Shaping a minibinder against a flavodoxin-like domain

A lone tryptophan sits on a strand at this site, accompanied by loops rich in tyrosine and asparagine and by helices that mix greasy and charged side chains. The target is a flavodoxin-like domain-containing protein from Bacillota, possibly just one domain of it.

Target sequence: MKYAIVYSSITGNTKKLAESIKNKITECYFGNPSDEALSADTIFLGFWAAKNSCSADVQSFIEKLSGKKLFIFGTAGYNNTKEYFEEILSNVKSHVPSSNTIIGTYMCQGKVSDTKQDMIKKDNAEMYKAIKDNLAESERHPNEDDIKALISEIEKSNL

Starting binder, 64 residues: QSEPRYYFFSVDGKMYLAVKDNGKPALYEVIDDPPYVSFKPIPADAKLSGKLAKKYKKALDLLQ

Predicted starting complex, target first:
Amino acid sequence: MKYAIVYSSITGNTKKLAESIKNKITECYFGNPSDEALSADTIFLGFWAAKNSCSADVQSFIEKLSGKKLFIFGTAGYNNTKEYFEEILSNVKSHVPSSNTIIGTYMCQGKVSDTKQDMIKKDNAEMYKAIKDNLAESERHPNEDDIKALISEIEKSNL
Amino acid sequence: QSEPRYYFFSVDGKMYLAVKDNGKPALYEVIDDPPYVSFKPIPADAKLSGKLAKKYKKALDLLQ
Repeated sequence: MKYAIVYSSITGNTKKLAESIKNKITECYFGNPSDEALSADTIFLGFWAAKNSCSADVQSFIEKLSGKKLFIFGTAGYNNTKEYFEEILSNVKSHVPSSNTIIGTYMCQGKVSDTKQDMIKKDNAEMYKAIKDNLAESERHPNEDDIKALISEIEKSNL
Repeated sequence: QSEPRYYFFSVDGKMYLAVKDNGKPALYEVIDDPPYVSFKPIPADAKLSGKLAKKYKKALDLLQ
């Protein structure tokens, strides 16, 4: 098979991005990390930020990749700045074996759940004051503009 | 407002948050264990590794 869309998602943020790619690419693997996806030449890999990187299932899948074209996309909730996303992407890219070619990347903000926002507020009110406006902004992400930017980056990547 | 009041960064696989509150800096280790998250304060007098101290100073410069 030519393409695979491989993603991990807990609260649906990353799944929303993966589904937007699926709408553009028919006849591909679409789902969680699986050895079935290793037959594809080009892999769209989706992650959510776990400990400023990716989850263990995504990391294990990345480490199996050899000679692939890889487009890496992801979501993170605590900030929406270029510096924040670049830091996370750098950590995820460090897991990619050198035989693979990273043809593009994209990150956007994803919704921080109401439950997690409440935990932050109760646990550390001072820190909550510092980030509350960004947590409020996360409620609007991923949105249509984020999806348009993702598709634009994919189109630039010379599949 | 557009200027940052906080900065998330990582050192050796650990996540940190630098903030300024009324000009006073604070550093937190971010323990993100979904669905849970906590922010563990690092005491102002804690001895930081050289790499952490360097990134923290850089983060604080961005917040001024």

All structures and binding effects here are computed, and none has been tested at the bench. Each step alters the working design, the best so far, and is compared with it. Changed residues belong to the binder, and the partners they touch belong to the target.

1. Tyr28 on strand 3 rests against target Met127, and Phe39 on strand 4 against Ile120 and Met127. What follows from p.Tyr28Thr and p.Phe39Tyr? Prediction: affinity decreases, and no reliable pose emerges. Removing one ring and adding a hydroxyl to the other may spoil a greasy contact.

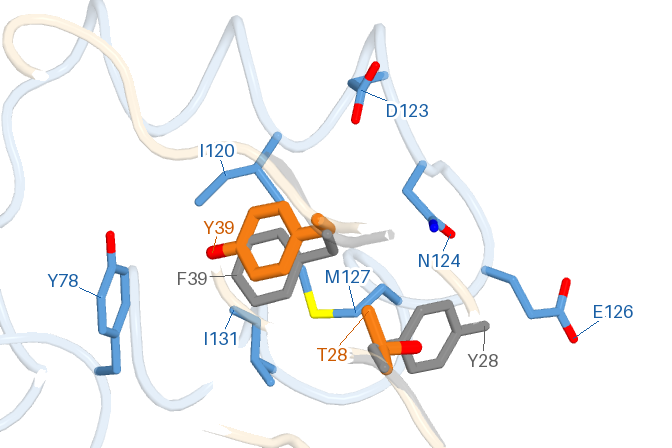
Changes p.Tyr28Thr and p.Phe39Tyr overlaid on the earlier pose near Ile120 and Met127, with old side chains gray, new ones orange and target residues blue. In every panel, a dashed line is a polar contact in that particular model; the description keeps to bonds found in a majority of the models.

2. Helix residue Lys55 forms a salt bridge with target Glu87. How does p.Lys55Gln fare with p.Phe39Pro, at the Ile120 and Met127 contact? Prediction: affinity decreases, leaving placement uncertain. Glutamine lacks the charge, and proline may disturb the strand.

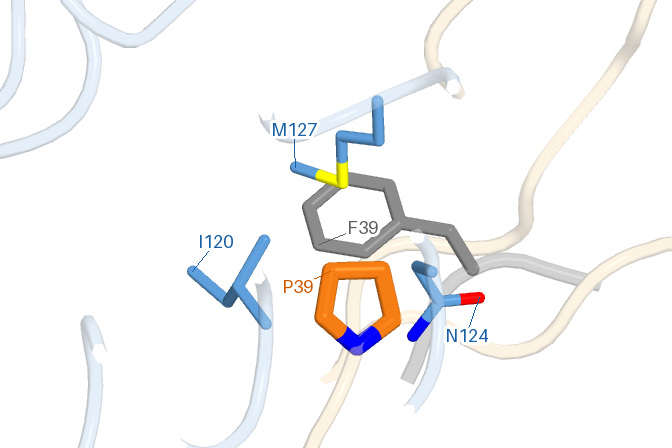
Change p.Phe39Pro beside target Ile120, Asn124 and Met127.

3. Tyr6 on strand 1 meets target Asn79, Ala130, Ile131 and Asn134, while Lys20 on strand 2 has no steady partner. What about p.Tyr6Phe with p.Lys20Ile? Prediction: affinity is essentially unchanged. Phe6 keeps all four contacts and Ile20 adds none, suggesting the hydroxyl is dispensable in this design.

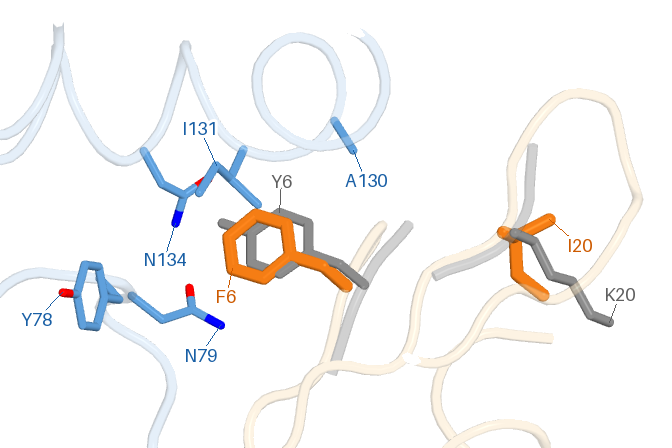
Changes p.Tyr6Phe and p.Lys20Ile, with target Asn79, Ala130, Ile131 and Asn134.

4. Asp32 on strand 3 hydrogen-bonds to target Tyr78 and pairs with Lys116. What happens with p.Asp32Lys and, at the Met127 contact, p.Tyr28Phe? Prediction: affinity decreases, without a dependable pose. Lys32 may repel target Lys116.

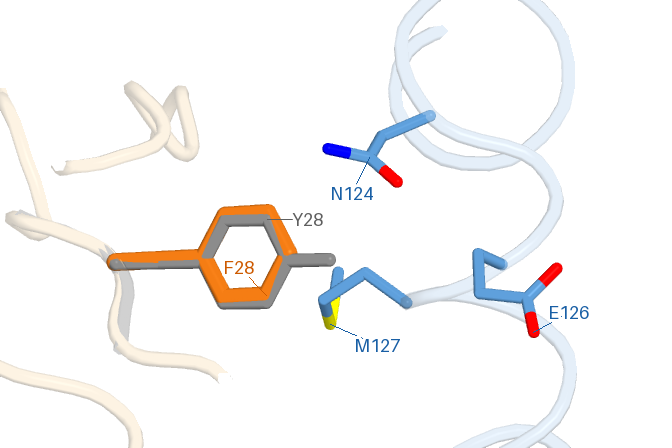
Change p.Tyr28Phe overlaid on the earlier pose, near target Glu126 and Met127.

5. Leu17 on strand 2 touches target Met127, and Lys55 pairs with Glu87. What do p.Leu17Val and p.Lys55Arg do? Prediction: affinity increases greatly, and both enter the working design. Both contacts persist, and binder Val19 now reaches Met127. The smaller, strand-friendly valine may let the sheet settle, or arginine may hold the glutamate better; their shares cannot be separated.

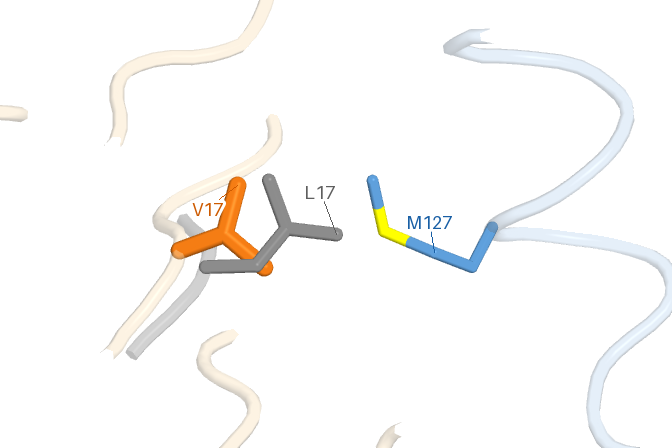
Change p.Leu17Val beside target Met127.

6. Loop residue Glu3 lies near like-charged target Asp133, Tyr7 on strand 1 contacts Glu83, and Arg55 pairs with Glu87. Where do p.Glu3Trp, p.Tyr7Asp and p.Arg55Lys lead? Prediction: affinity decreases sharply. Trp3 only grazes Asp133, Asp7 has no steady partner, and binder Phe39 loses a backbone bond to Asn124. Lys55 retains the salt bridge. Aspartate probably suits this acidic helix poorly, though undoing the arginine could also matter.

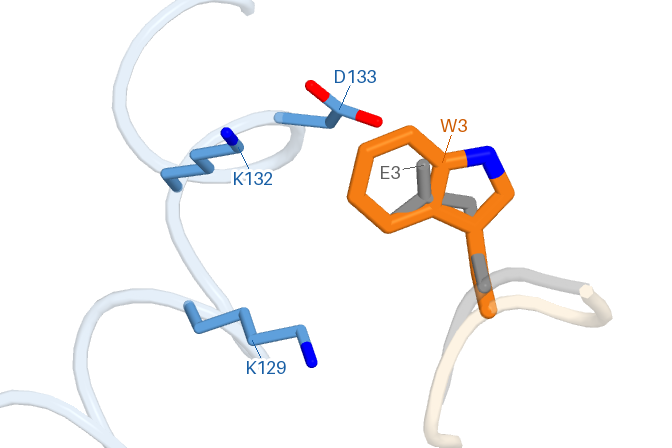
Change p.Glu3Trp near target Lys129, Lys132 and Asp133.

7. Phe8 on strand 1 lies against target Tyr78 and Tyr84, and Val37 on strand 4 against Lys116 and Ile120. What of p.Phe8Asn with p.Val37Met? Prediction: affinity decreases steeply, and the pose becomes unreliable. Small, polar asparagine probably cannot replace a ring among tyrosines, and methionine may fit differently from a branched residue.

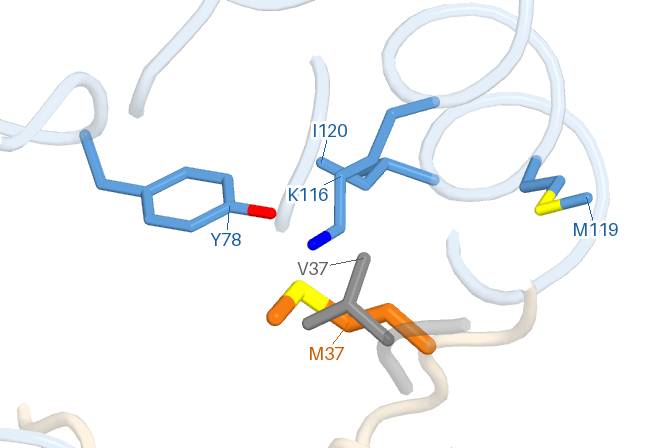
Change p.Val37Met near target Tyr78, Lys116 and Ile120.

8. Ser10 on strand 1 now just brushes target Asn52, Glu87 and Asn91, as Asp32 does Lys51 and Tyr78, and strand 4's Pro41 does Asn124. How do p.Ser10Glu, p.Asp32Tyr and p.Pro41Tyr fare? Prediction: a large decrease in affinity, with no trustworthy pose. All three add bulk, and Glu10 may repel target Glu87.

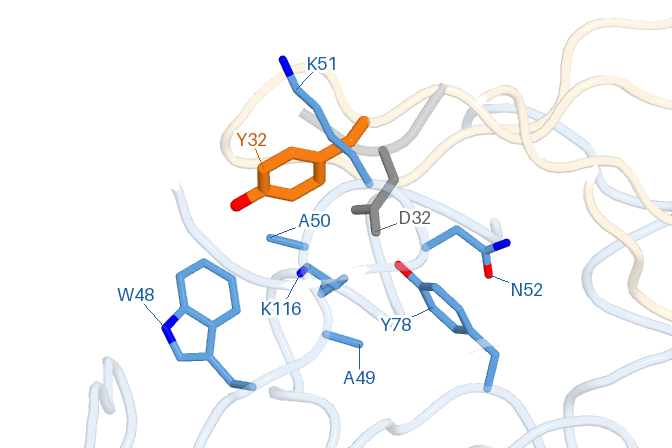
Change p.Asp32Tyr overlaid on the earlier pose, near target Lys51, Tyr78 and Lys116.

9. Loop residue Pro4 touches target Ala130. Phe39 nestles against Ile120, Asn124 and Met127, its backbone bonding to Asp123 and Asn124. What comes of p.Pro4His and p.Phe39Trp? Prediction: affinity decreases greatly, and placement is uncertain. Tryptophan may be oversized here, or the loop may need proline's stiffness.

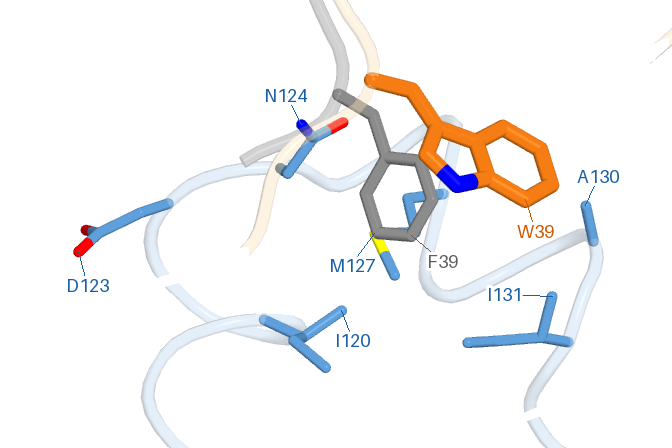
Change p.Phe39Trp among target Ile120, Asn124 and Met127.

10. Val19 on strand 2 contacts target Met127, as does Phe39, whose neighbor Ser38 skims Asp123. What about p.Val19Ile, p.Ser38Gln and p.Phe39Arg? Prediction: affinity decreases sharply, with no convincing pose. A charge in the greasy Ile120 and Met127 patch is a plausible cause.

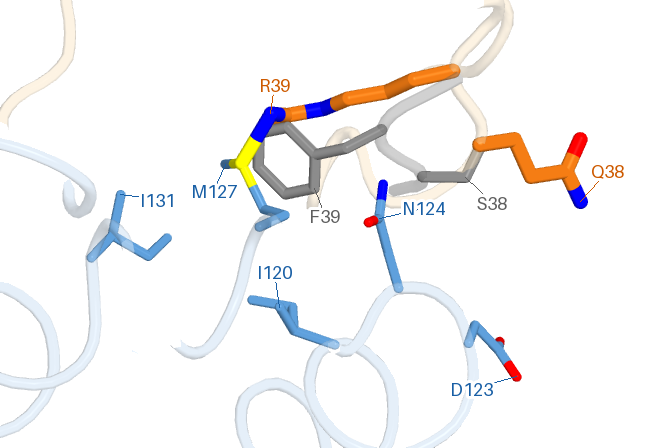
Changes p.Phe39Arg and p.Ser38Gln near target Ile120, Asp123 and Met127.

11. Glu3 sits near target Asp133, Tyr7 meets Glu83, and Tyr6 touches Asn79, Ala130 and Ile131 while hydrogen-bonding to Asn134. What follows from p.Glu3Phe, p.Tyr6Met and p.Tyr7Gln? Prediction: affinity holds about level, and the working design stays. Phe3 reaches target Asn80, Asn134 and Glu137. Met6 covers Met127, Ala130 and Ile131, with a backbone bond to Asn79, while Gln7 scarcely meets Glu83. Gains and losses may cancel.

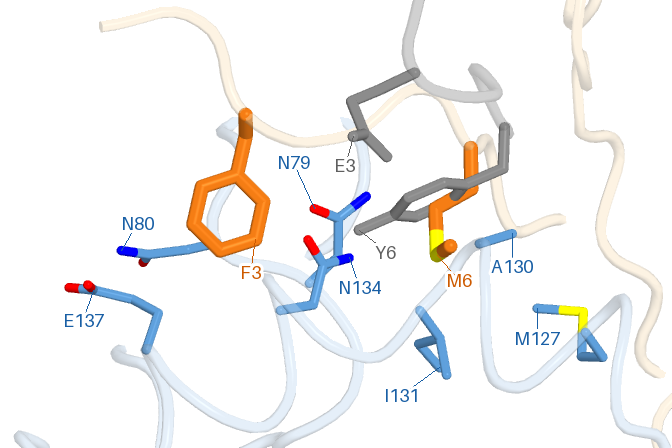
Changes p.Tyr6Met and p.Glu3Phe near target Asn79, Ile131, Asn134 and Glu137.

12. Loop residue Pro34 leans on target Trp48; Asp32 lightly touches Lys51 and Tyr78, and Pro41 Asn124. How do p.Asp32Asn, p.Pro34Ser and p.Pro41Glu fare? Prediction: affinity decreases heavily, and no pose is dependable. Losing two prolines may loosen the binder, and serine offers tryptophan little surface.

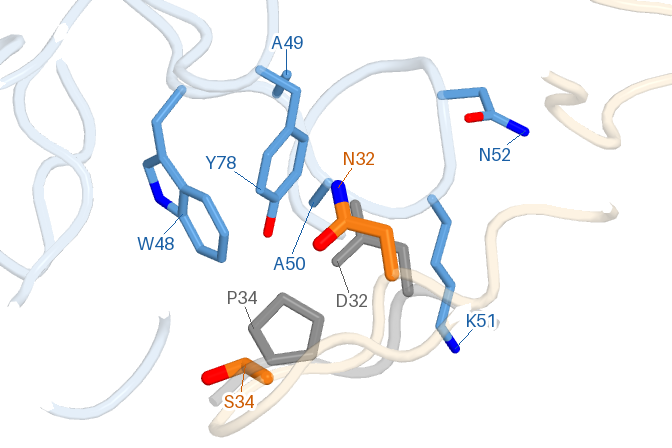
Changes p.Asp32Asn and p.Pro34Ser near target Trp48, Lys51 and Tyr78.

13. With Asp32 near target Lys51 and Tyr78, Phe39 on Ile120 and Met127, and Arg55 paired with Glu87, what do p.Asp32Ser, p.Phe39Glu and p.Arg55Tyr bring? Prediction: a steep decrease in affinity and an unresolved pose. A charge on the greasy patch and the loss of a salt-bridging residue could each contribute.

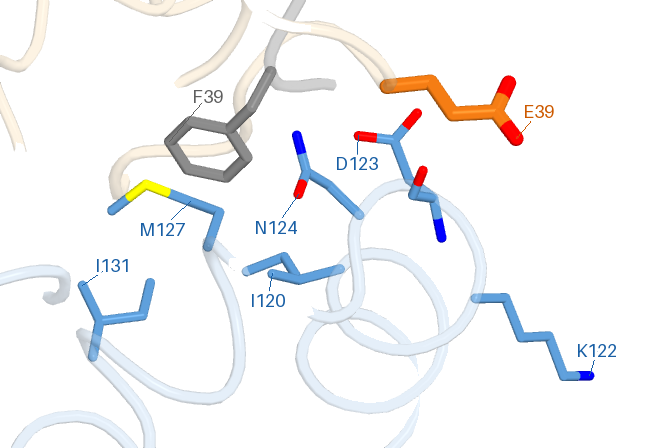
Change p.Phe39Glu overlaid on the earlier pose, near target Ile120, Asp123 and Met127.

14. Ser2 and Leu63, in the terminal loops, have no steady target partners. What happens with p.Ser2His and p.Leu63Ala? Prediction: affinity increases, and both join the working design. Neither new residue makes a lasting contact, so the contacts do not explain the gain.

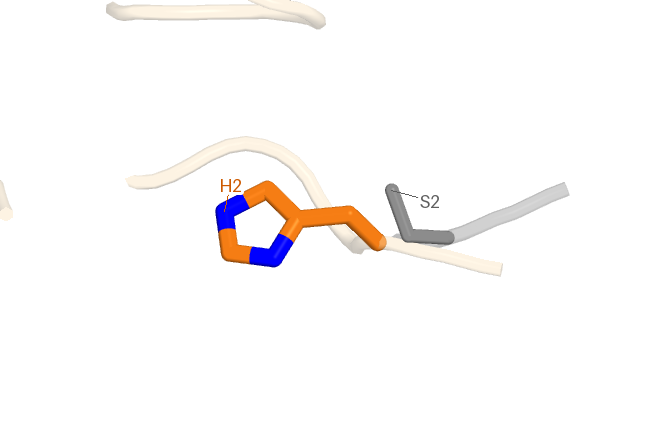
Change p.Ser2His, with no target residue close enough to draw.

15. Ser10 now hydrogen-bonds to the backbone of target Lys51, Asp32 pairs with Lys116, and Phe39 still covers Ile120 and Met127. What of p.Ser10Tyr, p.Asp32Gln and p.Phe39Leu? Prediction: affinity decreases greatly, with no reliable placement. Greasiness alone may not suffice at position 39, but crowding at 10 or lost charge at 32 could equally be responsible.

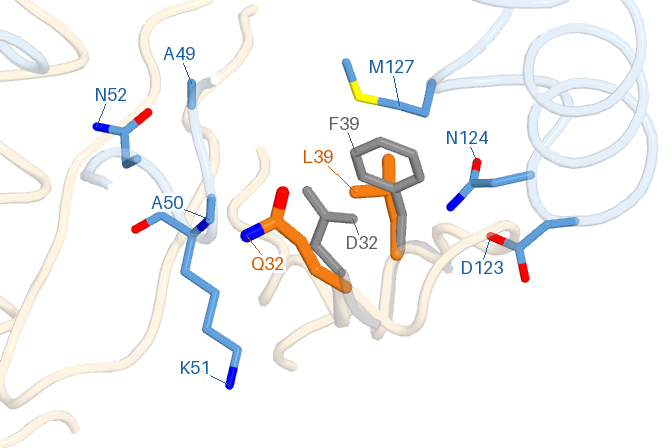
Changes p.Phe39Leu and p.Asp32Gln overlaid on the earlier pose, near target Lys51, Asn124 and Met127.

16. Glu3 neighbors target Asp133, and strand 1's Phe9 grazes Asn52 and Glu87. Tyr6 touches Asn79, Met127, Ala130 and Ile131, bonding to Asn134 and the Tyr78 backbone. Where do p.Glu3Pro, p.Tyr6Arg and p.Phe9Tyr lead? Prediction: affinity decreases sharply. The binder shifts, Arg6 merely brushes target Glu83, and Pro3 and Tyr9 lack steady partners. Unlike phenylalanine or methionine, arginine seems ill suited to position 6's largely nonpolar surroundings.

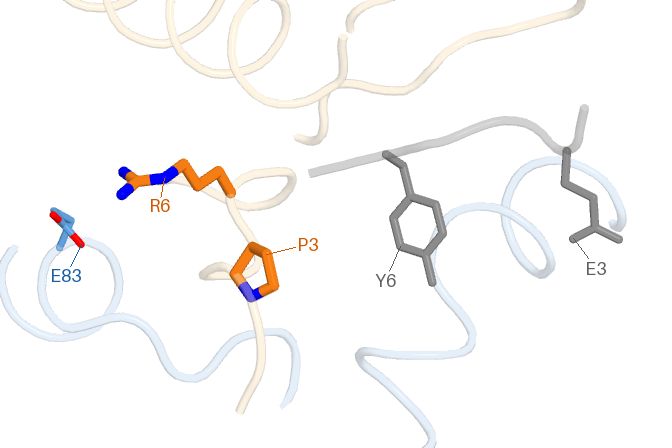
Changes p.Tyr6Arg and p.Glu3Pro near target Glu83, with the old binder overlaid on the new pose.

17. Tyr28 now touches target Asn124 and hydrogen-bonds to Glu126, while Asp32 pairs with Lys116. What do p.Tyr28Phe and p.Asp32Ser do? Prediction: a large decrease in affinity. Phe28 lies on Met127 instead, Ser32 only skims Lys51, and binder Tyr7 loses a hydrogen bond to Glu87. The missing hydroxyl and charge probably remove useful polar anchors.

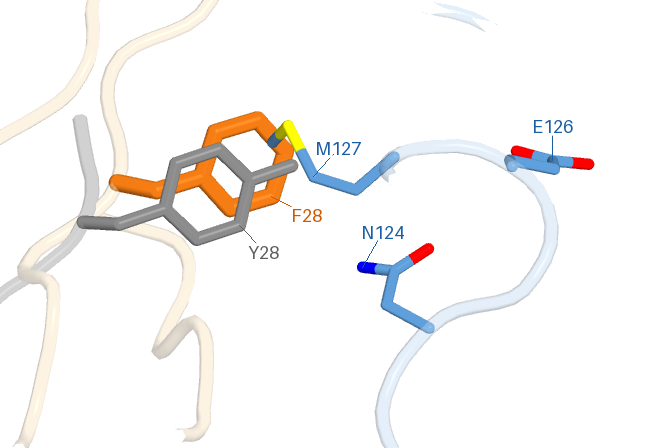
Change p.Tyr28Phe beside target Asn124, Glu126 and Met127.

18. Loop residue Pro35 grazes target Lys116 and Met119; on strand 4, Tyr36 meets Met119, and Val37 meets Lys116 and Ile120. What about p.Pro35Leu, p.Tyr36Thr and p.Val37Ile? Prediction: affinity increases, and all three are carried forward. Leu35 remains peripheral, Thr36 keeps Met119, and Ile37 additionally reaches Tyr78. Binder Tyr7 gains contacts with target Tyr84 as Phe8 loses its own. Isoleucine may fill more space while keeping valine's branching, though no change is tested alone.

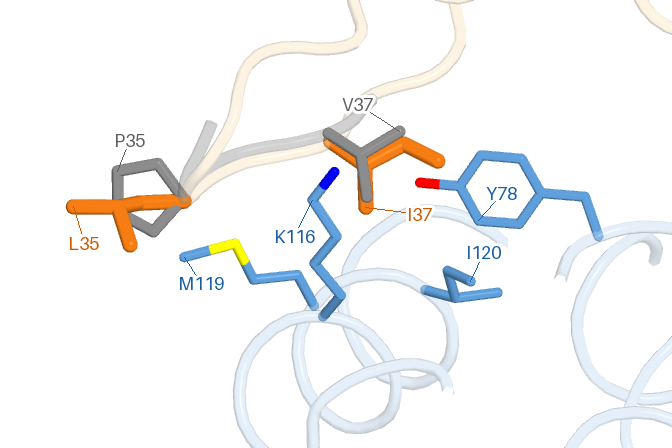
Changes p.Val37Ile and p.Pro35Leu near target Tyr78, Lys116, Met119 and Ile120.

19. Tyr6 hydrogen-bonds to target Asn134 and the Tyr78 backbone, and Val19 now touches Glu126. How do p.Tyr6Phe and p.Val19Leu fare? Prediction: affinity decreases. Phe6 keeps its packing but loses both bonds; Leu19 still meets Glu126, but binder Tyr28 loses its bond there. Since Phe6 is tolerated in step 3, either the hydroxyl matters more now or leucine disturbs Tyr28.

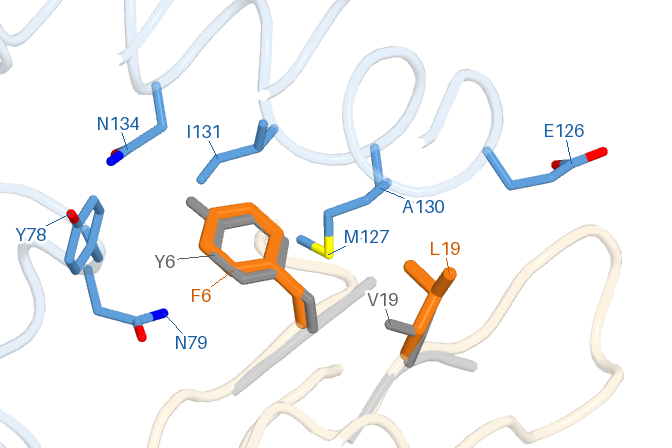
Changes p.Tyr6Phe and p.Val19Leu near target Tyr78, Glu126 and Asn134.

The best design combines steps 5, 14 and 18, with a confidently modeled interface and far higher predicted affinity than the start.

Final binder: QHEPRYYFFSVDGKMYVAVKDNGKPALYEVIDDPLTISFKPIPADAKLSGKLAKRYKKALDLAQ

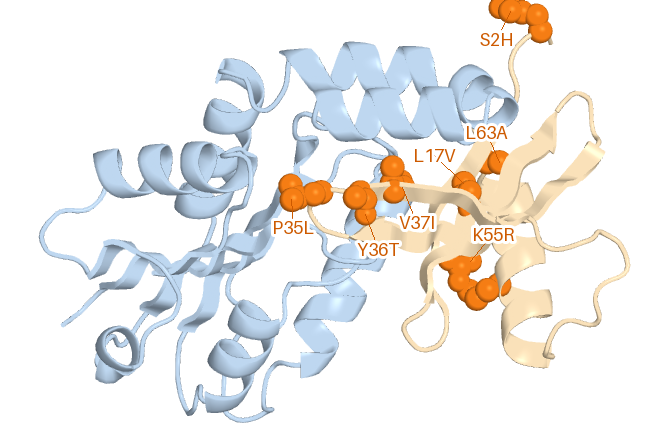
The whole final complex, with the target pale blue, the binder pale orange and side chains that differ from the start as orange spheres.

The predictions favor nonpolar cover for target Tyr78, Ile120, Met127 and Ile131: binder rings at 6, 8 and 39, with branched Val17 and Ile37. Around these, they favor binder Pro34 against target Trp48, Asp32 opposite Lys116, Arg55 opposite Glu87, and hydroxyls on Tyr6 and Tyr28 for Asn134 and Glu126.

They disfavor charge at binder positions 6 and 39, acids facing target Glu83 and Glu87, and added bulk at position 10. Every variant replacing Phe39 or Asp32 has lower predicted affinity, although each carries other changes too, so the case for keeping them rests on a recurring pattern.